# Shaping a minibinder for a DUF2846 domain-containing protein

The surface that the binder covered on its target, a DUF2846 domain-containing protein from Actinomycetota, had two chemical characters. Loop and helix residues formed a hydrophobic patch, while neighboring strands presented positively charged arginines.

Target sequence: MTGEARLTVDRIHHYRDTVRAYQVRVDGHRVGRVKDDKSETFEIKPGIHEVRVRLMWLQSPPVELRVEAGDEVLLRTGPNGGITQAWRIYLAPHTAMFLEAVNSDS

Starting sequence of the 90-residue binder: SERRRRLVALYGPDFERAAQAARTDPEAFYRIMRRLERASDPLIAIAASTLSEMYAVLLSDDDDELSPGQRQSQRNFFGDYFLGVFNLVV

Backbone model:
């Protein structure tokens, strides 16, 4: 395990999607799920990875990560836009959720 | 409007049939969608292409924690979502 990095995905609380878990996908493969207002941690190999979240046919844009052994990366996810942007799930479903890296400074 | 009424008459049956096919018959769904992608109305054609991609994302889901009933429920919901998109573009 000393040769891996840790990826934590933190899902904010939001009334949209509350009863369903988001799939966490790394390099096109599901590594797990994250429920509303929960965090889940996964081990990933060193290298460059593409991370997305998915719910049915709805997705986030990808986040590219470059990680080395022992690195810890924190991503946040949730529904993209407020209630006034409900049209997004119909017209831009691959941006239905956000996924973003969290910096310690911010 | 005259445009909406004409498009509903021309493409509505195909959208209804595709929504139903999405539930149980992916081959039929895609056959209808290939026809809709050739529609002369550009919003219909773009919607058909986008919806075909979204359906493919749904069908590619390899989550082994989903029961057959849950997968069926997702396909039923896609059918409703599908008709929602149609109503937005006409």
């Amino acid at each position: 395990m000393t040769g891996e990095a840790r990826l934590t995905v933190d899902r904010i609380h939001h009334y949209r999607d509350t009863v369903r878990a988001y799939q966490v996908r790394v390099d096109g493969h599901r590594v797990g799920r994250v429920k509303d207002d929960k965090s889940e941690t996964f081990e990933i190999k060193p290298g460059i990875h593409e991370v997305r979240v998915r719910l049915m046919w709805l997705q986030s844009p990808p986040v590219e990560l470059r990680v080395e052994a022992g690195d810890e990366v924190l991503l946040r996810t949730g529904p993209n836009g407020g209630i006034t942007q409900a049209w997004r799930i119909y017209l831009a479903p691959h941006t239905a959720m956000f996924l973003e890296a969290v910096n310690s400074d911010s | 409007s005259e445009r909406r009424r004409r498009l509903v008459a021309l493409y509505g049956p195909d959208f209804e049939r595709a929504a139903q096919a999405a539930r149980t018959d992916p081959e039929a769904f895609y056959r209808i969608m290939r026809r809709l992608e050739r529609a002369s109305d550009p919003l219909i054609a773009i919607a058909a292409s986008t919806l075909s991609e979204m359906y493919a994302v749904l069908l590619s889901d390899d989550d082994d924690e989903l029961s057959p009933g849950q997968r069926q429920s997702q396909r039923n919901f896609f059918g409703d979502y599908f008709l929602g998109v149609f109503n937005l573009v006409v």

Every structure and outcome described here was computed, and none was measured.

In the starting design, binder helices 3 and 4 surrounded target Trp57 with Met54, Val57, Leu58, Phe77, Phe78 and Tyr81. Helix 4 continued across target Tyr90, and the acidic loop between the two helices faced target Gln23, Arg25, Arg30 and Arg33.

## 1. D63Y+D64E+Q74E+F78L

The replacements D63Y+D64E+Q74E+F78L gave a predicted loss against the starting design and were set aside. The binder could not be placed reliably, so its new contacts were unknown. Originally, binder Asp63 had formed salt bridges with target Arg30 and Arg33, and binder Phe78 had rested against target Trp57. Removing that charge or that ring could have been costly.

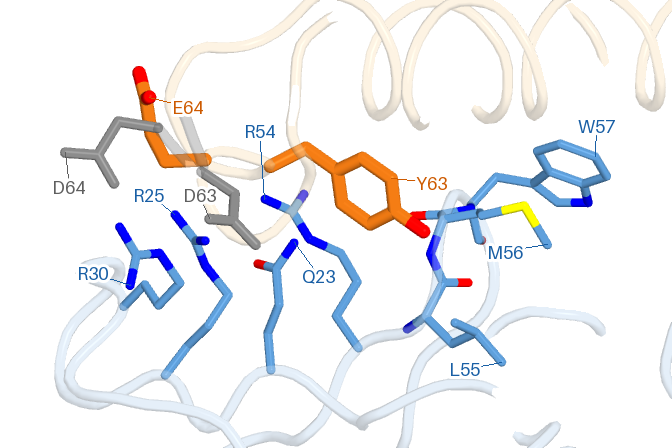
D63Y+D64E laid onto the earlier design's pose near target Arg25, Arg30 and Arg54, with old side chains gray, new ones orange and target residues blue. Only one of the repeated predictions is pictured each time, with dashes for its possible hydrogen bonds; the discussion ignores those that don't recur across predictions.

## 2. V57M+F77A

With V57M+F77A, the binder outperformed the starting design in silico and became the best design so far. On helix 3, Met57 kept valine's contacts with target Arg54 and Trp57 and also reached Gln59. On helix 4, Ala77 only grazed target Trp57, whereas phenylalanine had covered both it and Met56. Longer reach or relief of crowding may have helped, despite the loss of the salt bridge from binder Asp62 to target Arg25.

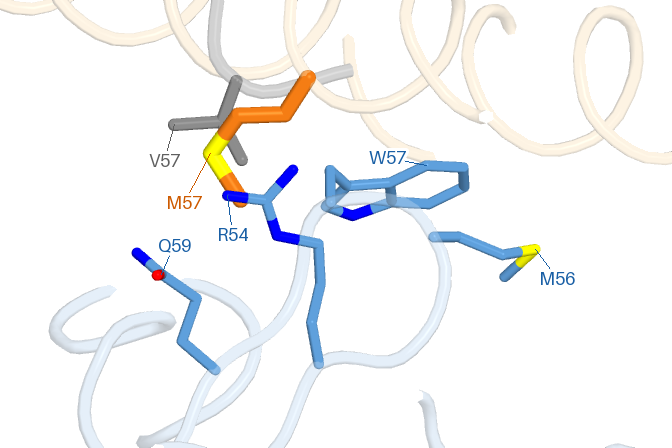
V57M beside target Arg54, Trp57 and Gln59.

## 3. L58K+Y81F

L58K+Y81F produced a large predicted loss and was discarded. No dependable model of the complex emerged. Binder Leu58 had lain against target Met56 and Trp57, a nonpolar setting unlikely to suit a charged lysine. Binder Tyr81 had made a hydrogen bond to the backbone of target Ile89, which phenylalanine, lacking the hydroxyl, could not reproduce.

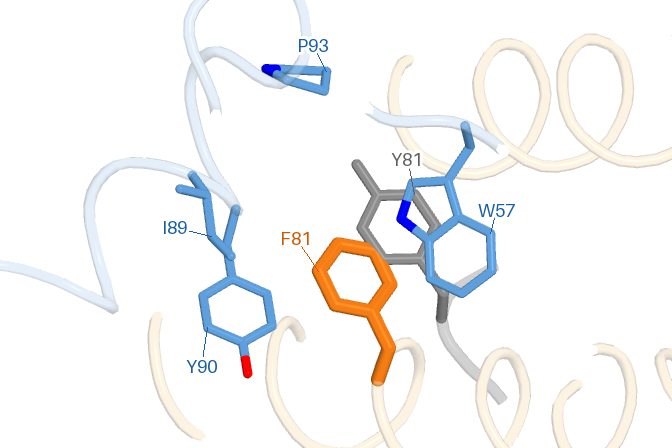
Y81F with target Trp57, Ile89, Tyr90 and Pro93.

## 4. D63E+A77M+G84W+L88I

The design carrying D63E+A77M+G84W+L88I underperformed design 2 in silico by a wide margin. Its contacts did not explain this. Binder Glu63 paired with target Arg30 as well as Arg33, binder Met77 met target Met56, and binder Trp84 lay against target Tyr90. Binder residue 88 exchanged target Tyr90 for Leu91. Added bulk along helix 4 may have spoiled the fit.

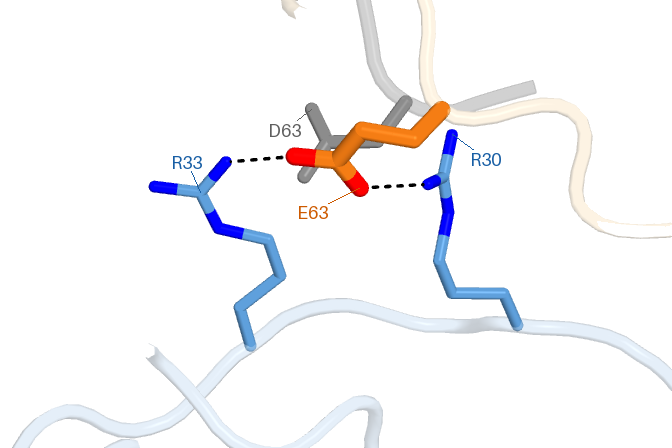
D63E with target Arg30 and Arg33.

## 5. L58M+Q74F

A predicted loss followed L58M+Q74F, leaving design 2 in place. Binder Leu58 had touched both target Met56 and Trp57, but methionine retained only Trp57. Binder Phe74 touched target Met56, as glutamine already had. The branched leucine may have filled its site better than a flexible methionine, although neither replacement was tested alone.

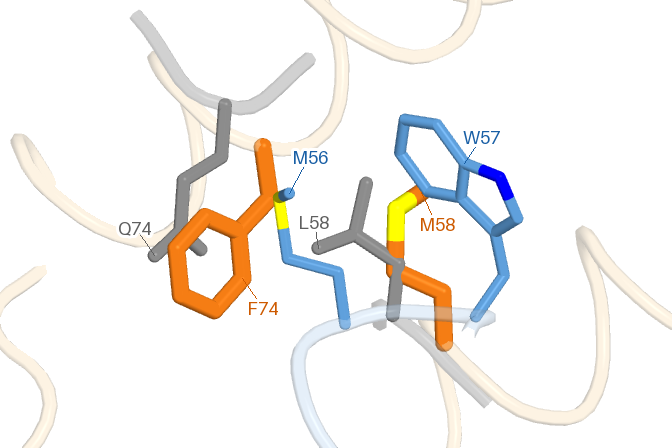
L58M+Q74F beside target Met56 and Trp57.

## 6. D64P+Q74D

D64P+Q74D brought a predicted gain, and both replacements joined V57M+F77A in the best design so far. Binder Asp74 stayed against target Met56 and added a salt bridge to target Arg20, a plausible source of the gain. Binder Asp64 had no consistent partner in design 2, so it was probably cheap to replace. Proline only brushed target Arg30 but may have stiffened the binder's loop.

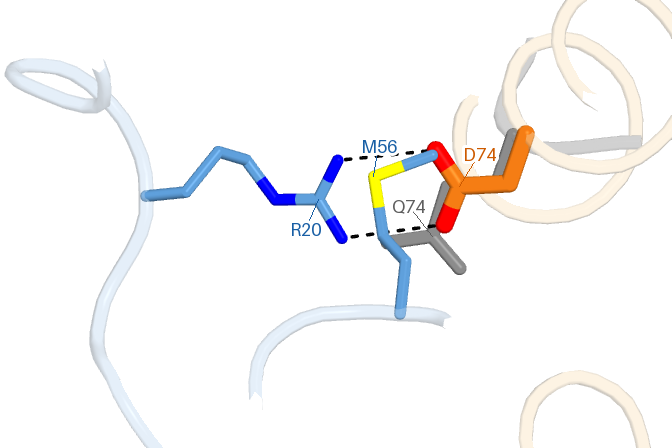
Q74D with target Arg20 and Met56.

## 7. M57D+D61L+D62R+D63E

Combining M57D+D61L+D62R+D63E caused a large predicted loss relative to design 6. Binder Asp57 made a backbone hydrogen bond to target Arg54 but gave up methionine's packing against target Arg54, Trp57 and Gln59. In the binder's loop, Leu61 lost the hydrogen bond to target Gln23, and Arg62 lost the salt bridge to target Arg30. Less hydrophobic cover and a less acidic loop could both have contributed.

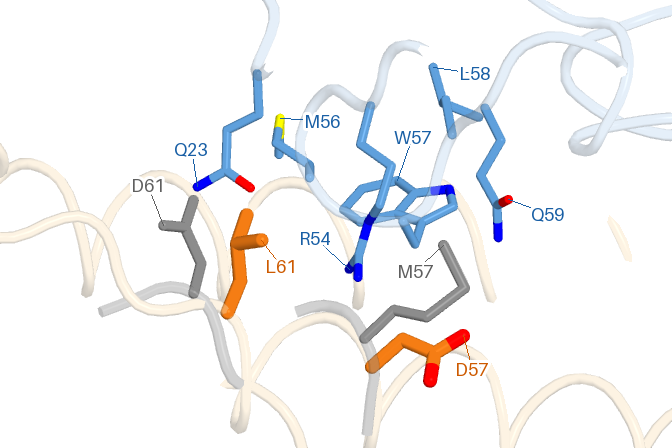
M57D+D61L near target Gln23, Arg54, Met56 and Trp57.

## 8. M54V+A77L

The M54V+A77L design underperformed in silico and was not kept. Binder Met54 had spanned target Trp57 and Pro93, while the shorter valine reached only Trp57. Binder Leu77 made fuller contact with that tryptophan than alanine had. As in design 4, enlarging binder residue 77 accompanied a loss, hinting that the site had little room to spare.

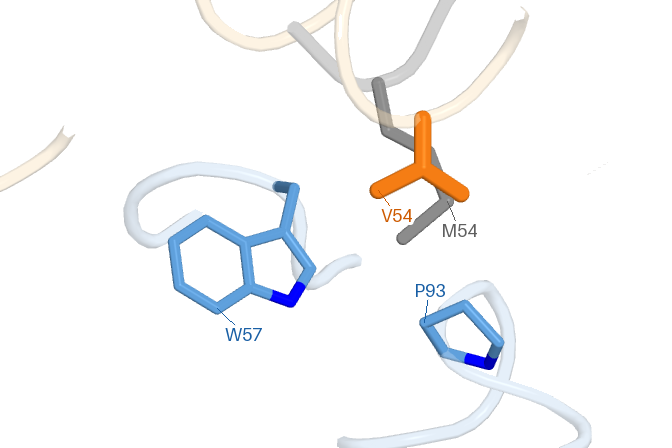
M54V with target Trp57 and Pro93.

## 9. M57E+E65T+D74N+F78I

For M57E+E65T+D74N+F78I, the result was a large predicted loss, and design 6 stood. The binder's placement was uncertain, so only the old contacts offered clues. Neutral Asn74 could not preserve the binder's salt bridge to target Arg20. Binder Met57 and Phe78 had both lined target Trp57, which a carboxylate and a smaller branched side chain would probably cover less well.

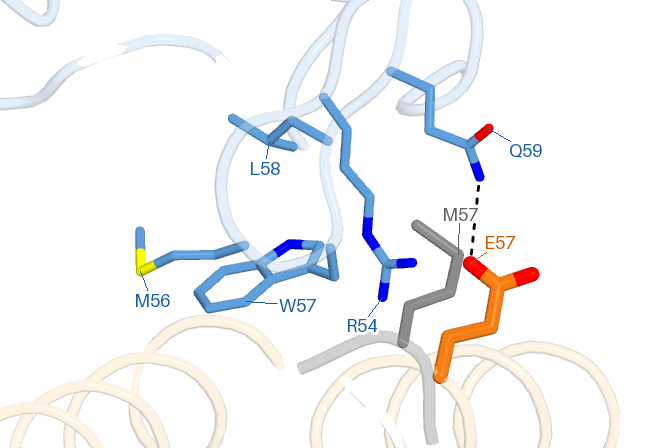
M57E near target Arg54, Trp57 and Gln59.

## 10. M57A+D63P

M57A+D63P greatly underperformed the best design so far in silico and was dropped. Binder Ala57 stayed against target Arg54 but no longer reached Trp57 or Gln59. Binder Pro63 contacted target Arg30 but could not form aspartate's salt bridge to Arg33. The neighboring binder residues Asp61 and Asp62 also lost their polar contacts, suggesting that proline here had reshaped the loop.

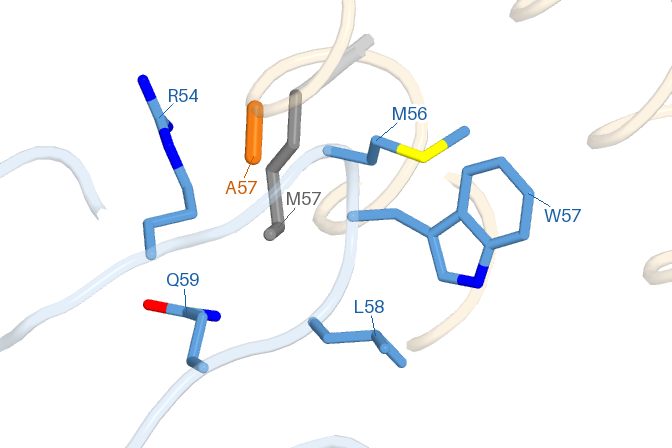
M57A beside target Arg54, Trp57 and Gln59.

## 11. M54V+D61A

Pairing M54V+D61A led to a large predicted loss, so neither replacement was retained. Binder Val54 again missed target Pro93, and binder Ala61 could not make aspartate's hydrogen bond to target Gln23. Design 8 had shared M54V and suffered less, which pointed to a role for Asp61, although that design also differed at position 77.

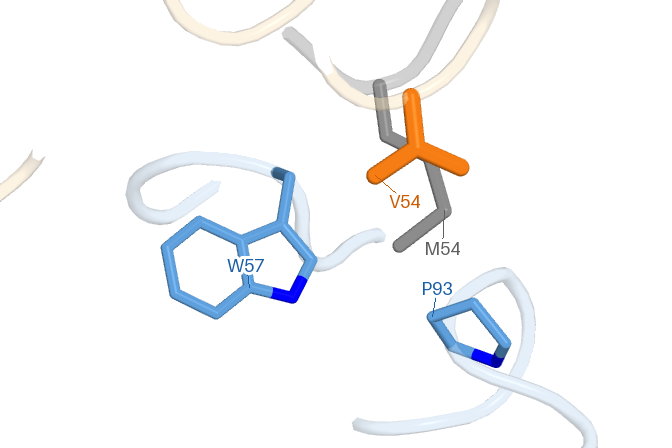
M54V near target Trp57 and Pro93.

## 12. M57V+Q70E

With M57V+Q70E, the binder markedly underperformed design 6 in silico. Binder Val57 retained target Arg54 and Trp57 and gained a backbone hydrogen bond to the arginine, but lost target Gln59. On helix 4, Gln70 had leaned against target Arg20, whereas glutamate found no lasting partner. An opposite charge nearby was thus not enough to create a salt bridge.

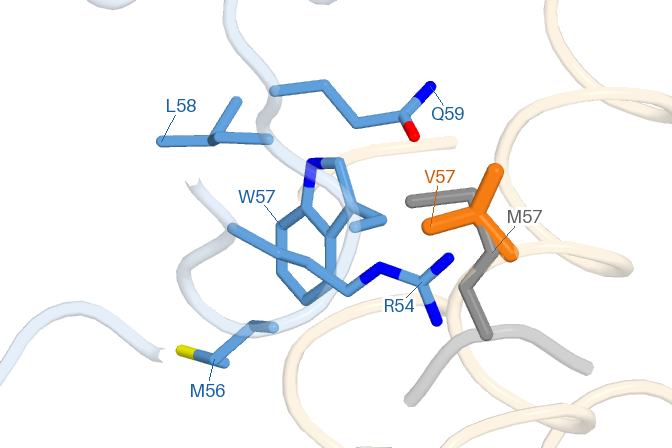
M57V with target Arg54, Trp57 and Gln59.

## 13. D62Y+D63L+Q70N+F78L

D62Y+D63L+Q70N+F78L gave a large predicted loss and was set aside. The complex could not be modelled with confidence. The replacements removed the binder carboxylates that had paired with target Arg30 and Arg33, and shortened the side chain beside target Arg20. As in designs 1 and 9, an uncertain placement coincided with removal of binder Phe78, suggesting that its ring helped seat target Trp57.

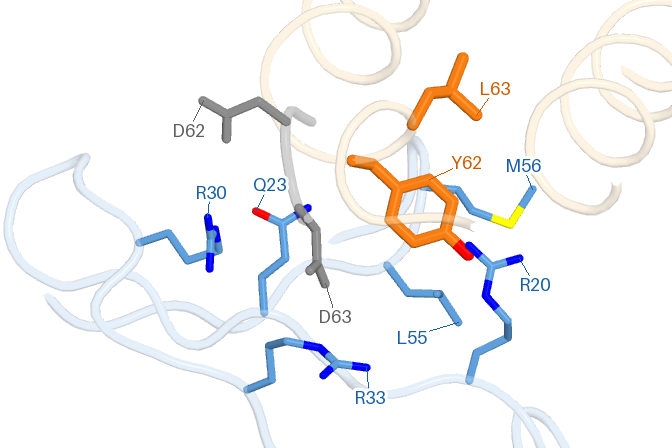
D62Y+D63L laid onto the earlier design's pose near target Arg20, Gln23, Arg30 and Arg33.

## 14. Y81V+L88F

The Y81V+L88F design heavily underperformed design 6 in silico. Binder Tyr81 had bridged target Trp57, Ile89 and Tyr90, while valine touched only Tyr90 and could not supply the hydrogen bond to the Ile89 backbone. Binder Phe88 lay against target Leu91 instead of Tyr90. Removing the central tyrosine seemed the likelier cause, in keeping with design 3.

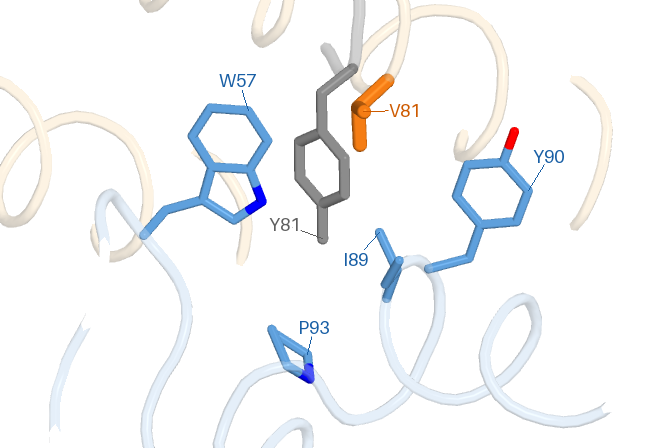
Y81V with target Trp57, Ile89, Tyr90 and Pro93.

## 15. E37R+M57V

A large predicted loss accompanied E37R+M57V, and design 6 remained the best design so far. Binder Val57 touched target Trp57 and Gln59 but lost Arg54. Binder residue 37, on helix 2, had no regular contact with the target before or after. The contacts explained little of so large an effect, though reversing a charge might have disturbed the binder's fold or its attraction to the target's arginines.

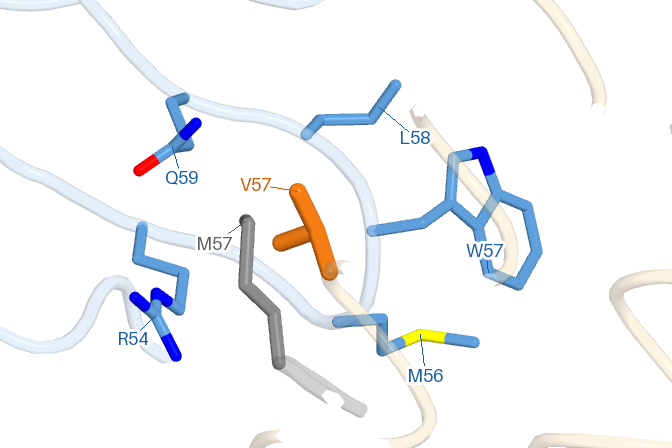
M57V near target Arg54, Met56, Trp57 and Gln59.

## 16. I46F+M54A+M57V+L88F

I46F+M54A+M57V+L88F outperformed design 6 in silico, and all four replacements were kept. Binder Phe46 reached target Leu91 from helix 3, where isoleucine had made no steady contact, and binder Phe88 covered both target Tyr90 and Leu91. Binder Ala54 retained target Trp57, while binder Thr50 took over target Pro93. Binder Val57 kept all of methionine's partners and made a backbone hydrogen bond to target Arg54, to which binder Ser60 also hydrogen bonded.

Wider aromatic cover and a closer fit of helix 3 may explain the gain. M57V and L88F had each appeared in losing designs, so their effects probably depended on the accompanying replacements.

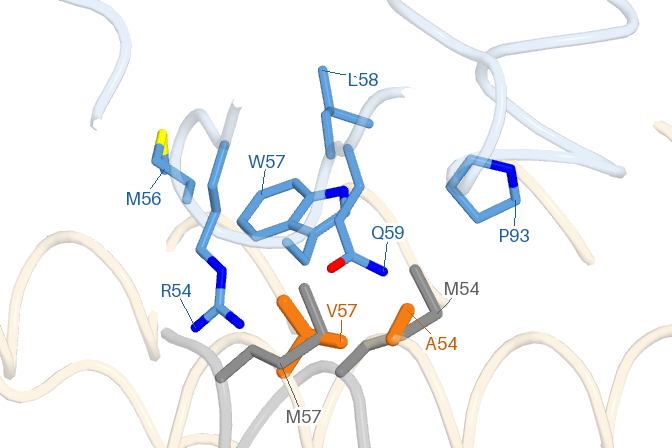
M54A+M57V with target Arg54, Trp57, Gln59 and Pro93.

## The final design

Design 16 was the best overall, with a large predicted gain over the start and a confidently modelled interface. Because binder position 57 had returned to valine, the net replacements were I46F+M54A+D64P+Q74D+F77A+L88F.

Final sequence: SERRRRLVALYGPDFERAAQAARTDPEAFYRIMRRLERASDPLIAFAASTLSEAYAVLLSDDDPELSPGQRQSDRNAFGDYFLGVFNFVV

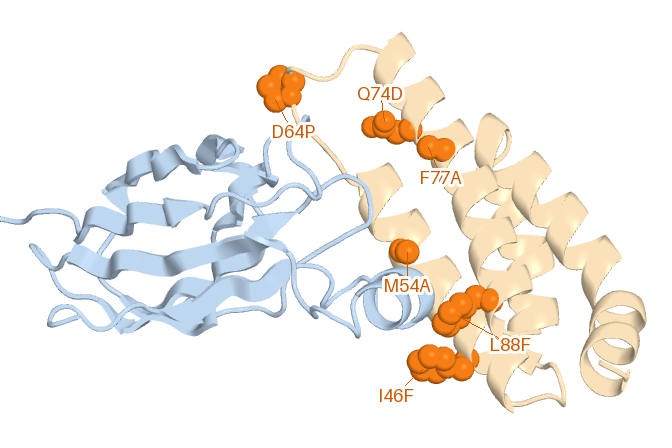
The whole final complex, with the target pale blue, the binder pale orange and side chains that differ from the start as orange spheres.

## What this target wants from a binder

Every design changed several residues, so preferences at single positions remained inferences. The predictions favored a hydrophobic enclosure for target Trp57, built from binder Leu58, Phe78 and Tyr81, with the tyrosine also hydrogen bonded to the target backbone. They favored alanine at binder position 77 and accepted it at 54. Methionine suited binder position 57, as did valine in the final combination, where phenylalanines at 46 and 88 extended the interface over target Leu91.

On the polar side, the predictions favored binder Asp74 opposite target Arg20, binder Asp61 beside target Gln23, and acids at binder positions 62, 63 and 65 facing the arginines of the target's strands. Proline was accepted at binder position 64 but accompanied a large loss at 63. The predictions disfavored designs that put charge at binder positions 57 or 58, removed the aromatic rings at 78 or 81, or stripped the loop of the acids that engaged the target.